Client: The target is an M67 family metallopeptidase from Paenibacillus, possibly one domain of a longer protein, and the binder is an 89-residue minibinder.
Target sequence: MNQSWILPPDIRDEMLQDGQQRYPEEACGLLLGTFDGRIGRIERFFPVANHSQTPLHAFELDPVAWVRSCFDPQLIGVYHTHPNSPPRPSPEDLRQLPNFADRLRLYLIGGRMHSFNDKPNANPSNDKPPGEPDGFTLQAYGISAHTGGYSLLPVKLRED
Starting binder sequence: MRKEIYDYVRVIVLEKPDGEADLKIIYHVDGDTFYISVYRLSREDVERLLRLVDEMVSEKDLRAEEEYEELPDGDTIRVYRYRRLEEEE

Folding the sequences together gives this model.
């Protein structure tokens, strides 16, 4: 996919603050903005309650919030966090992908690279409060349709 | 969220024997047709969604009509249509 997505700093900060408030559960929400076929712009973040029965490891959007947002022509994406995992699609994320694929252009995942370091966030001399987003990164994916289903393909995210 | 002007709205609810349901909304605005699908809903969520659709369309002089069908495998289908009253008969 040859797409580029712009995430303004104030929207990014809003998403990070929401994720910190919901840690260690997966935070989730919807993204509003514009897309001209090559360049996307994220203009609003709408946090949504996670209705999953296992919110430490999965997300499910409140269906009323999802449907209400589908009536907004600016709905363009979905976001969720992996509080203690990399920002990559899980098998469950891929299984649920058809629920979004007709409607959304952007699939954004926040996550931590703890698994690469295999360390808790626990160096006392350098520790930040648990609410700080050290090591937290965002990865953007476009939704690609093909015979037999959908896939997520990495796309460029510009955080400037 | 802002309200949209709708020419036509249809809600289809497919309920399984265990009460879990799938819901599809089909709507037409400004010459375009849109589709929303939601899966694995409880009956409570279906009622919440039907209420949402009623609230969103009530200002448009649209009328809700309900159809019901039971399929051989025990699934049920309910269809709610929201259409303008016809001004010519």
């Amino acid at each position: 996919m040859n797409q580029s997505w712009i995430l303004p700093p104030d929207i990014r900060d809003e998403m990070l603050q929401d994720g910190q408030q919901r840690y260690p559960e997966e935070a989730c929400g919807l993204l509003l903005g514009t897309f001209d076929g090559r360049i996307g712009r994220i203009e609003r973040f709408f946090p949504v309650a996670n209705h999953s029965q296992t919110p430490l490891h999965a997300f499910e959007l409140d269906p009323v919030a999802w449907v209400r947002s589908c009536f907004d022509p600016q709905l363009i994406g979905v976001y969720h966090t992996h509080p203690n995992s990399p920002p990559r699609p899980s098998p469950e994320d891929l299984r649920q992908l058809p629920n979004f694929a007709d409607r959304l252009r952007l699939y954004l995942i926040g996550g931590r690279m703890h698994s690469f370091n295999d360390k808790p966030n626990a160096n006392p001399s350098n520790d930040k409060p648990p609410g700080e987003p050290d090591g937290f990164t965002l990865q953007a994916y476009g939704i690609s349709a093909h015979t037999g289903g959908y896939s997520l393909l990495p796309v460029k995210l510009r955080e400037d | 969220m802002r309200k949209e002007i709708y020419d036509y709205v249809r809600v289809i609810v497919l309920e399984k024997p265990d009460g879990e349901a799938d819901l599809k909304i089909i709507y037409h605005v400004d010459g375009d047709t849109f589709y929303i699908s939601v899966y694995r809903l409880s009956r409570e969520d279906v009622e919440r969604l039907l209420r949402l659709v009623d609230e969103m369309v009530s200002e448009k002089d649209l009328r809700a009509e309900e159809e019901y069908e039971e399929l051989p495998d025990g699934d049920t289908i309910r269809v709610y249509r929201y259409r303008r009253l016809e001004e010519e008969e």
Where on the target does the binder sit, and how solid is that picture?

Consultant: It sits on a helical face of the target. P63, V64, V67, C70 and F71 form a greasy strip, with W66 and R68 alongside. Around it lie E60, D62 and P73, a second helical stretch with P98, N99, D102 and R103, and Y150 on a strand. The binder covers this with its strands, nearby loops and one helix. Every structure and outcome here is computed by a model; no experiment has checked any of it.

Client: Trial 1 is R2Y + I36Q + L52M. In the starting binder, R2 has no steady contact, strand residue I36 packs against target V67, C70 and F71, and helix residue L52 rests on V67 and R68. Could you possibly give me your verdict: a help, a hindrance, or neither for binding the target?

Consultant: A hindrance, and a large one, by prediction. The model no longer finds a dependable placement for the binder, so there are no new contacts to read. I36Q puts a polar amide over a greasy patch, which may contribute, but the three edits can't be separated. The start remains the running best.

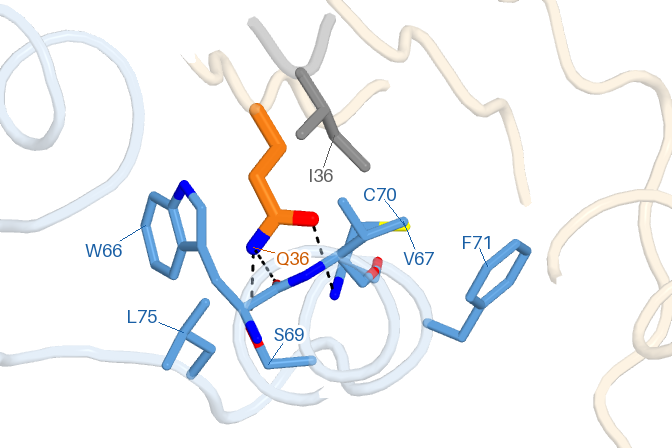
Binder edit I36Q, with the old side chain in gray, the new one in orange and target residues W66, V67, S69, C70, F71 and L75 in blue. Only one of the repeated predictions is pictured each time, with dashes for its possible hydrogen bonds; some don't hold up in repeat predictions, and the text doesn't count them.

Client: Trial 2 is E4R + F34A + L49G. E4 has no steady contact, F34 only grazes target R103, and L49, on the binder's helix, packs against P63, V64 and V67. If the running best acquires these, which direction would binding move?

Consultant: Downward, most likely, and by a lot. The predicted placement becomes unreliable. Glycine has no side chain to fill L49's place, a plausible factor, though the other two edits may share the blame. The start stays in front.

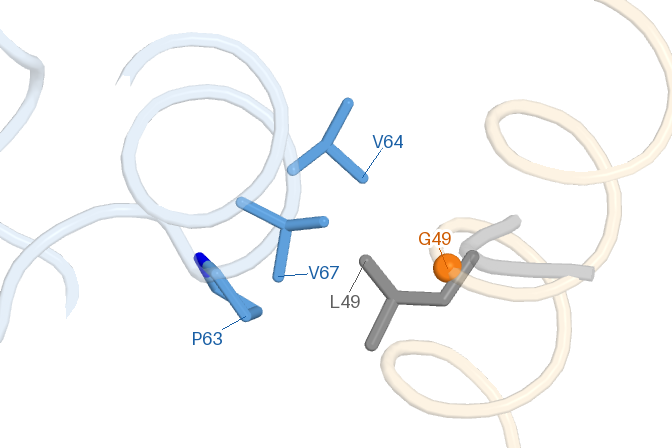
Binder edit L49G, the variant laid onto the earlier design's pose, near target P63, V64 and V67.

Client: Trial 3 is L49F alone, at that same helix position over P63, V64 and V67. Does it favour or disfavour binding to the target?

Consultant: It disfavours binding, strongly, in the model's view. Again no trustworthy pose emerges. Phenylalanine is just as greasy as leucine but bulkier, so the likely problem is size. The edit is not kept.

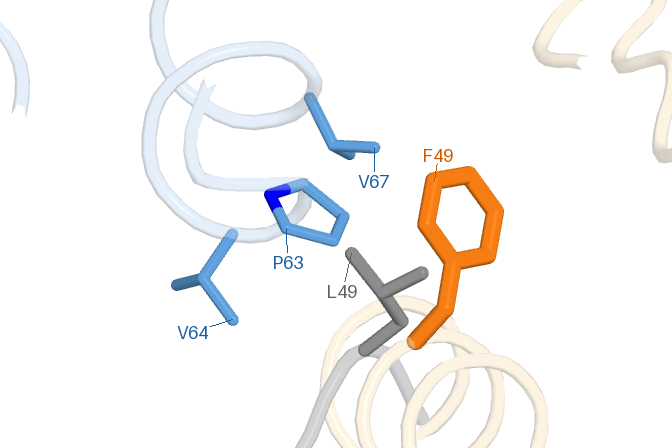
Binder edit L49F beside target P63, V64 and V67.

Client: Trial 4 is I25N + D45N + R48M. I25 lightly touches target V67 and F71, D45 packs on P63, and R48 forms a salt bridge with D62 while resting on V64. Your verdict: a help, a hindrance, or neither?

Consultant: A hindrance, predicted to be severe. The binder's position can't be assigned with confidence. Methionine carries no charge, so R48M gives up the attraction to D62; that may matter, but the trial doesn't isolate it. The start carries on unchanged.

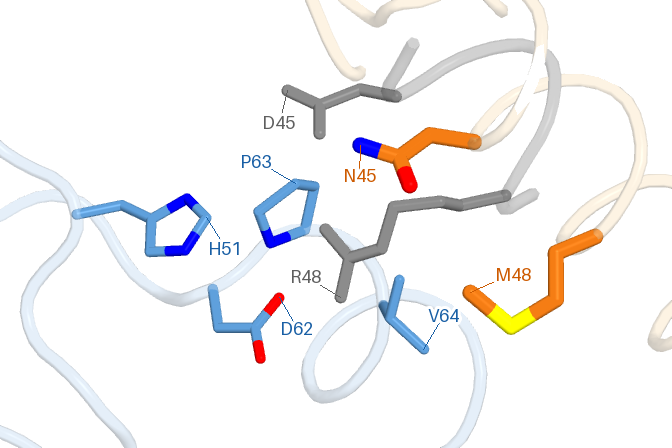
Binder edits R48M and D45N near target H51, D62, P63 and V64.

Client: Trial 5 is M1G + R2E + Y27L. The first two positions have no steady contact. Y27, on a strand, packs on target F71, and its side chain hydrogen-bonds to the backbone of C70 and to R103. Suppose the running best takes on all three: which way does binding go?

Consultant: Downward, most likely, by a plain margin. L27 still packs on F71, but both hydrogen bonds are gone. The pose shifts: I5 now reaches F71, F34 reaches R103 and I36 reaches W66, while I36 leaves V67 and F71, and D45 leaves P63. Losing the broad aromatic ring at 27 is a likely factor, not a proven one. None of the three is carried forward.

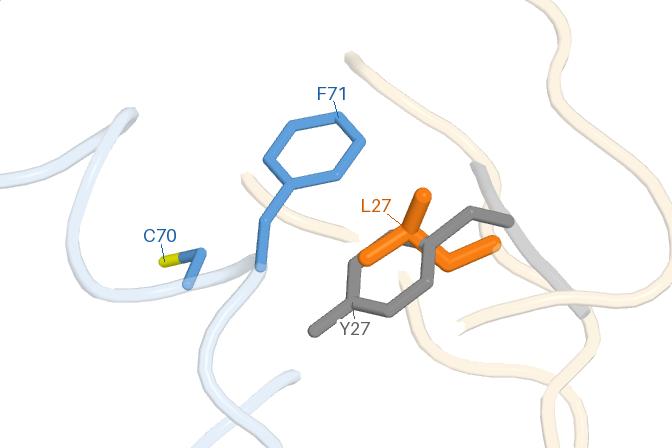
Binder edit Y27L, the old binder laid onto the new pose, with target C70 and F71.

Client: Trial 6 is Y27H + V38I + R48S. Y27 has the contacts just described, V38 brushes P63, W66 and V67, and R48 pairs with D62 and rests on V64. Does the set favour or disfavour binding?

Consultant: It disfavours binding, by a large predicted margin, with no placement the model stands behind. Serine can't replace arginine's charge opposite D62, which may be part of it, but three edits moved at once. The start is still the running best.

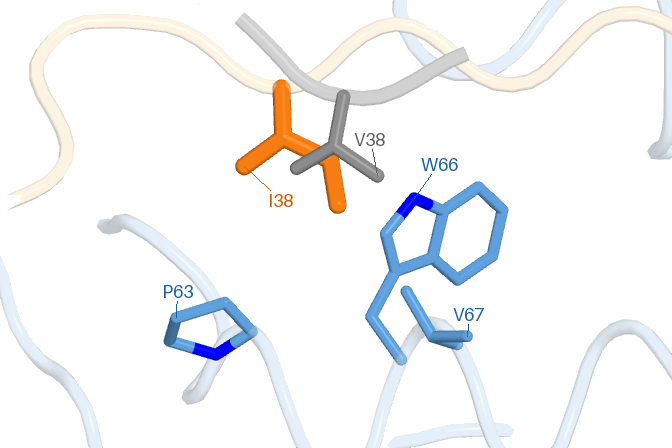
Binder edit V38I near target P63, W66 and V67.

Client: Trial 7 is I36H alone, replacing the isoleucine that packs on V67, C70 and F71. A help, a hindrance, or neither?

Consultant: Neither, really; predicted binding is about the same. H36 packs on W66 and C70. E4 gains P73, and F34 and Y35 gain D102, while D45 loses P63 and R48 loses its salt bridge with D62. Histidine is often uncharged and its ring can still pack, which may be why the swap is tolerated. It isn't adopted.

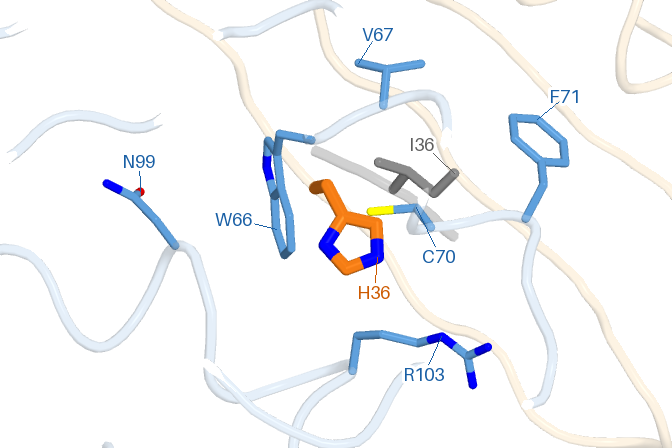
Binder edit I36H near target W66, V67, C70, F71, N99 and R103.

Client: Trial 8 is V9I alone. V9 lies on the binder's first strand and has no steady contact with the target. In a hypothetical where the running best acquires it, which direction would binding move?

Consultant: Upward, most likely, and by a large margin. Yet I9 makes no steady contact either. Elsewhere F34 gains F71, and R40 loses its salt bridge with E60. Those changes don't explain so large a gain; the extra greasy bulk may steady the binder itself, but that is a guess. V9I is carried forward, so the start with V9I is now the running best.

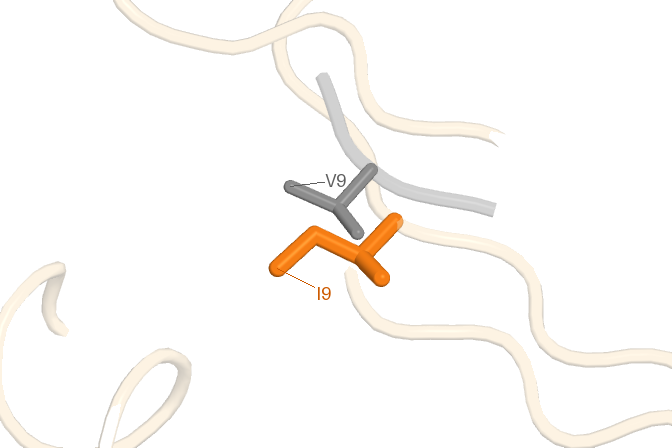
Binder edit V9I, with no target residue close enough to be drawn.

Client: Trial 9 is L49Y on that new background, where L49 still packs on P63, V64 and V67. Does it favour or disfavour binding?

Consultant: It disfavours binding, heavily, according to the prediction. The model can't settle on a pose. Tyrosine is bulkier than leucine and adds a polar hydroxyl, and the size alone would fit what L49F shows. L49 stays.

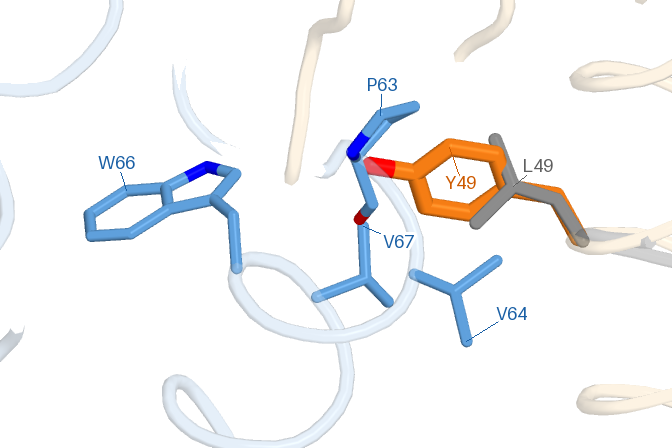
Binder edit L49Y, the variant laid onto the earlier design's pose, near target P63, V64, W66 and V67.

Client: Trial 10 is L49K, at the same spot with the same three target neighbours. Your verdict: help, hindrance, or neither?

Consultant: A hindrance, again predicted to be large, and again without a usable pose. Lysine brings a positive charge to a greasy contact, the likeliest objection. The running best doesn't change.

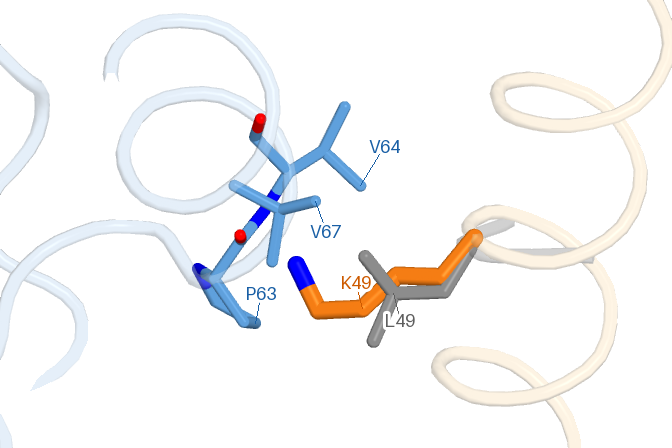
Binder edit L49K, the variant laid onto the earlier design's pose, near target P63, V64 and V67.

Client: Trial 11 is F34Y + I36L + E55V. F34 packs on F71, I36 on V67, C70 and F71, and E55, on the helix, forms a salt bridge with target R68. If the running best takes these on, where does binding go?

Consultant: Downward, most likely, and far. Y34 and V55 hold no steady contact, while L36 packs on W66, V67 and C70. Y6 and I25 both gain F71, without rescuing the prediction. Valine can't pair with R68's charge, a reasonable suspect, but the edits came together. All three are dropped.

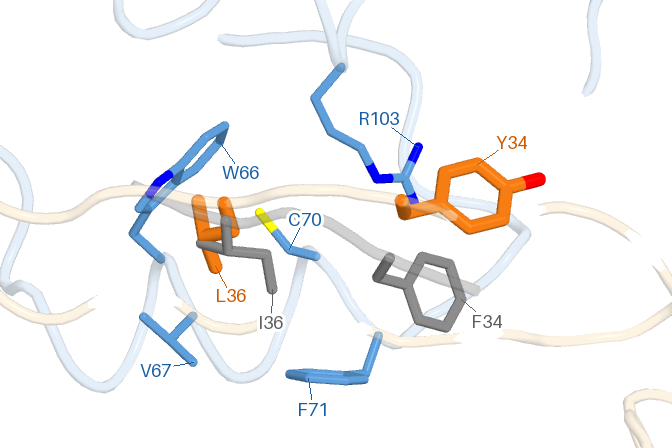
Binder edits I36L and F34Y near target W66, V67, C70, F71 and R103.

Client: Trial 12 is I36E alone, with I36 packing on V67, C70 and F71 beforehand. Does it favour or disfavour binding to the target?

Consultant: It disfavours binding, by a wide predicted margin, and the pose is lost. A full negative charge probably suits this greasy patch badly. I36 remains.

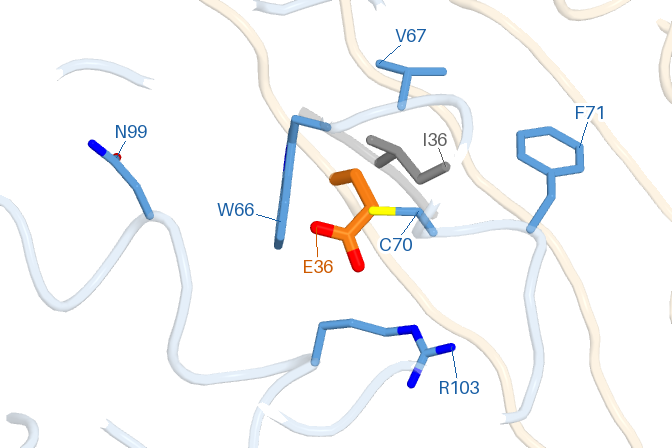
Binder edit I36E near target W66, V67, C70, F71, N99 and R103.

Client: Trial 13 is Y27W + S37L + Y39T. In the running best Y27 packs on F71, its earlier hydrogen bonds no longer listed. S37 has no steady contact, and Y39 just grazes N99. A help, a hindrance, or neither?

Consultant: A help, predicted as a plain improvement. W27 packs on both C70 and F71. L37 packs on N99 and shares a backbone-to-backbone hydrogen bond with it; T39 still only grazes N99. The pose shifts, E4 gains P73, and Y6 packs on F71 and hydrogen-bonds to its backbone. In exchange F34 leaves F71, and I36 leaves V67 and F71. Tryptophan's larger ring may help cover the greasy strip, but the credit can't be divided. All three edits join V9I in the running best.

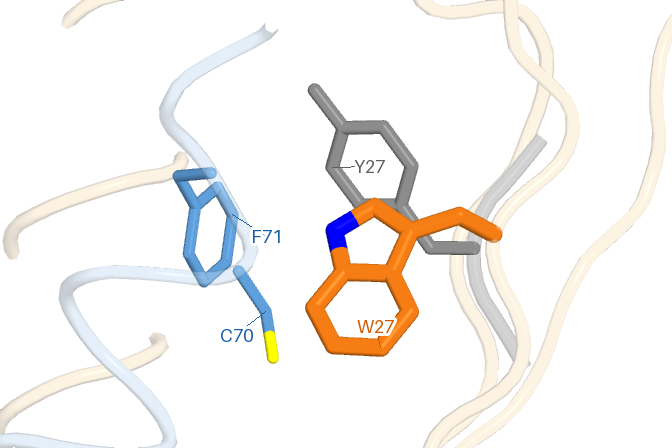
Binder edit Y27W, the old binder laid onto the new pose, with target C70 and F71.

Client: Trial 14 is E4I + L49I + M56N. E4 packs on P73, L49 on P63, V64 and V67, and M56, on the helix, on F71. Which direction would binding move?

Consultant: Probably nowhere; the prediction stays flat. I4 packs on F71, D72 and P73 and adds a backbone-to-backbone hydrogen bond with F71. I49 keeps only V67, and N56 still packs on F71. V38 gains P63, R48 gains V64 and V53 gains F71, but Y6 loses its hydrogen bond to F71's backbone. Gains and losses may offset each other. The edits aren't taken up.

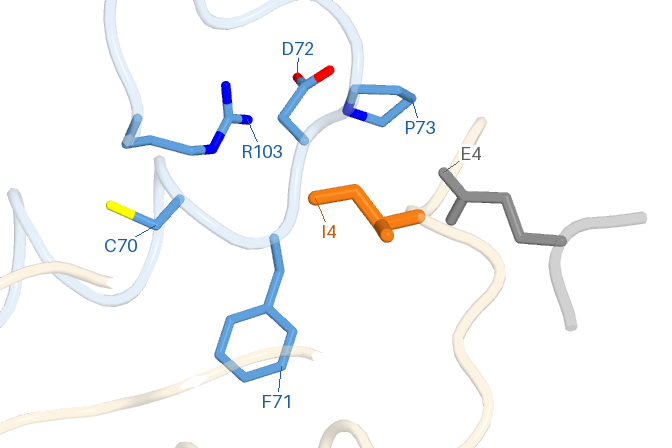
Binder edit E4I, the old binder laid onto the new pose, near target C70, F71, D72, P73 and R103.

Client: Trial 15 is W27L alone, where W27 packs on C70 and F71. Does it favour or disfavour binding?

Consultant: It disfavours binding, with a large predicted drop. L27 keeps F71 but not C70. R48 gains V64 and E55 pairs with R68, yet F34 loses R103, and Y35 loses its packing on D102 and its hydrogen bond to Y150. Leucine has no aromatic ring and covers less surface, the likely reason. W27 stays.

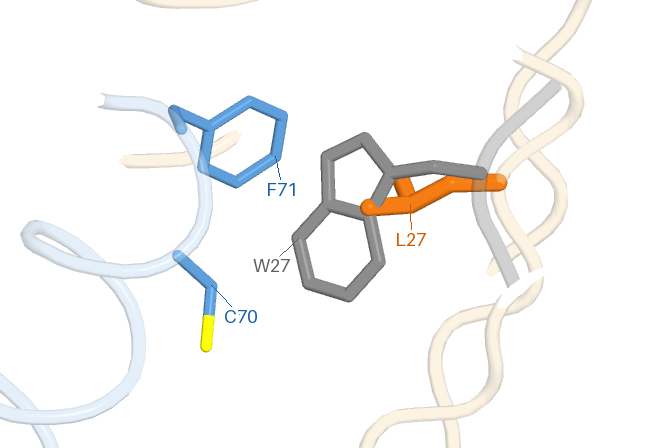
Binder edit W27L beside target C70 and F71.

Client: Trial 16 is Y6V alone. Y6, in a loop, packs on F71, and its side chain hydrogen-bonds to that residue's backbone. Your verdict: a help, a hindrance, or neither?

Consultant: A hindrance, and a large one in the prediction. V6 has no steady contact. F34 gains F71 and I36 gains V67 and F71, but E4 loses P73, I9 loses F71 and I25 loses V67. Valine has neither the ring nor the hydroxyl, which probably accounts for the loss at F71. Y6 is retained.

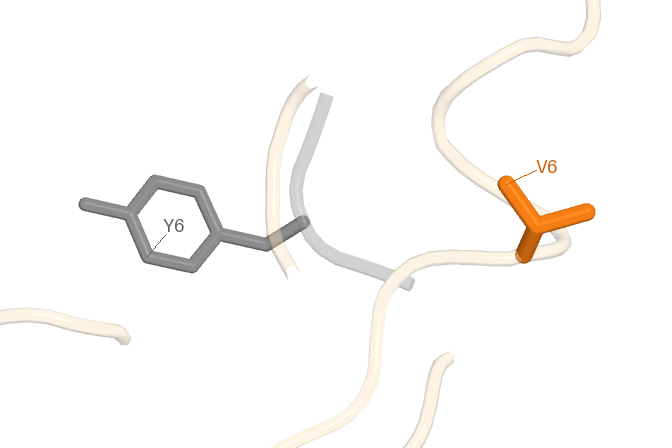
Binder edit Y6V, the old binder laid onto the new pose, with no target residue close enough to be drawn.

Client: Trial 17 is Y35H + I36R + L49I. Y35 packs on D102, bonds to it through its backbone and hydrogen-bonds to Y150. I36 packs on W66, C70 and R103, and L49 on P63, V64 and V67. Where would binding go with all three in the running best?

Consultant: Downward, most likely, by a wide margin. H35 keeps only the backbone bond to D102. R36 packs on W66 and N99 and hydrogen-bonds to N99's backbone, while I49 keeps all three of its neighbours. R40 gains a hydrogen bond to Q53 and R48 gains V64, but L37 loses N99 entirely. A charge at 36 is a likely culprit, as with I36E, though not an isolated one. Nothing is carried forward.

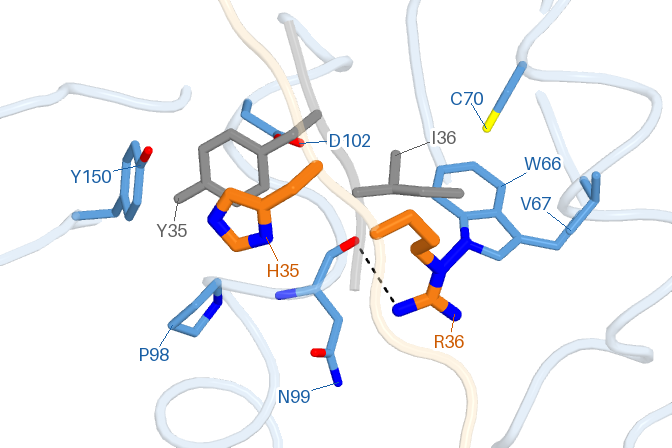
Binder edits I36R and Y35H near target W66, V67, C70, P98, N99, D102 and Y150.

Client: Trial 18 is L41I alone, at a loop position packing on P63. Does it favour or disfavour binding?

Consultant: It disfavours binding, by a plain predicted margin. I41 still packs on P63. F34 gains F71 and I36 gains V67 and F71, but E4 loses P73 and Y6 loses both its contacts with F71. The two side chains match in size and greasiness, so shape may be what matters. L41 stays.

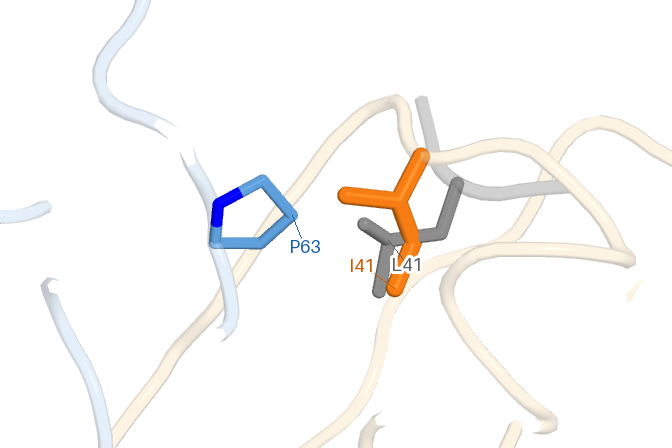
Binder edit L41I beside target P63.

Client: That is the last trial. Which design stands at the end?

Consultant: The one from trial 13: the start plus V9I + Y27W + S37L + Y39T. It is predicted to bind far better than the start, with a confident interface, though whether it really binds is unknown.
Final binder sequence: MRKEIYDYIRVIVLEKPDGEADLKIIWHVDGDTFYILVTRLSREDVERLLRLVDEMVSEKDLRAEEEYEELPDGDTIRVYRYRRLEEEE

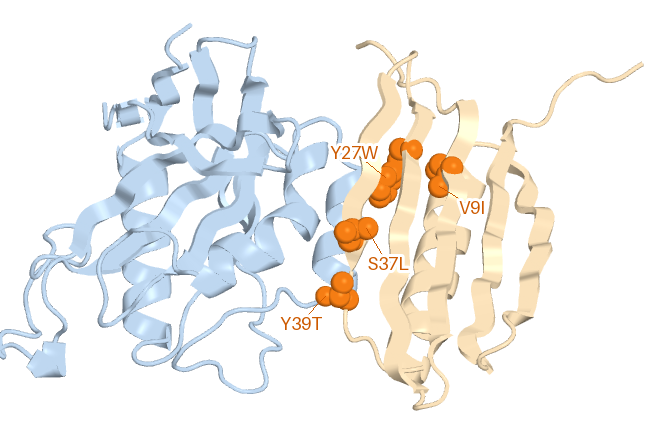
The whole final complex, with the target in pale blue, the binder in pale orange and the side chains that differ from the start as orange spheres.

Client: So what does this target want from a binder?

Consultant: The predictions favor a snug, greasy centre. Over P63, V64 and V67, they favor leucine at 49: phenylalanine, tyrosine and lysine each fail alone, and glycine fails in company. Isoleucine there is unsettled, flat in one combination and far worse in another.

Over C70 and F71, they favor a large aromatic at 27. Tryptophan sits in the best design, and cutting it to leucine costs a lot. Y6 also earns its place on F71, by ring and hydrogen bond. At 36, keep isoleucine and avoid glutamate; arginine and glutamine appear only in failing combinations, while histidine alone is neutral. At 41, leucine is preferred to isoleucine against P63.

At the edges, polar partners suit the target: Y35 with D102 and Y150, R40 with E60, and the backbone at 37 with N99. Their separate worth is untested. Removing R48's charge opposite D62 happens only in failing groups, so that lesson stays tentative. Finally, don't ignore positions away from the interface: V9I alone brings a large predicted gain that its contacts don't explain.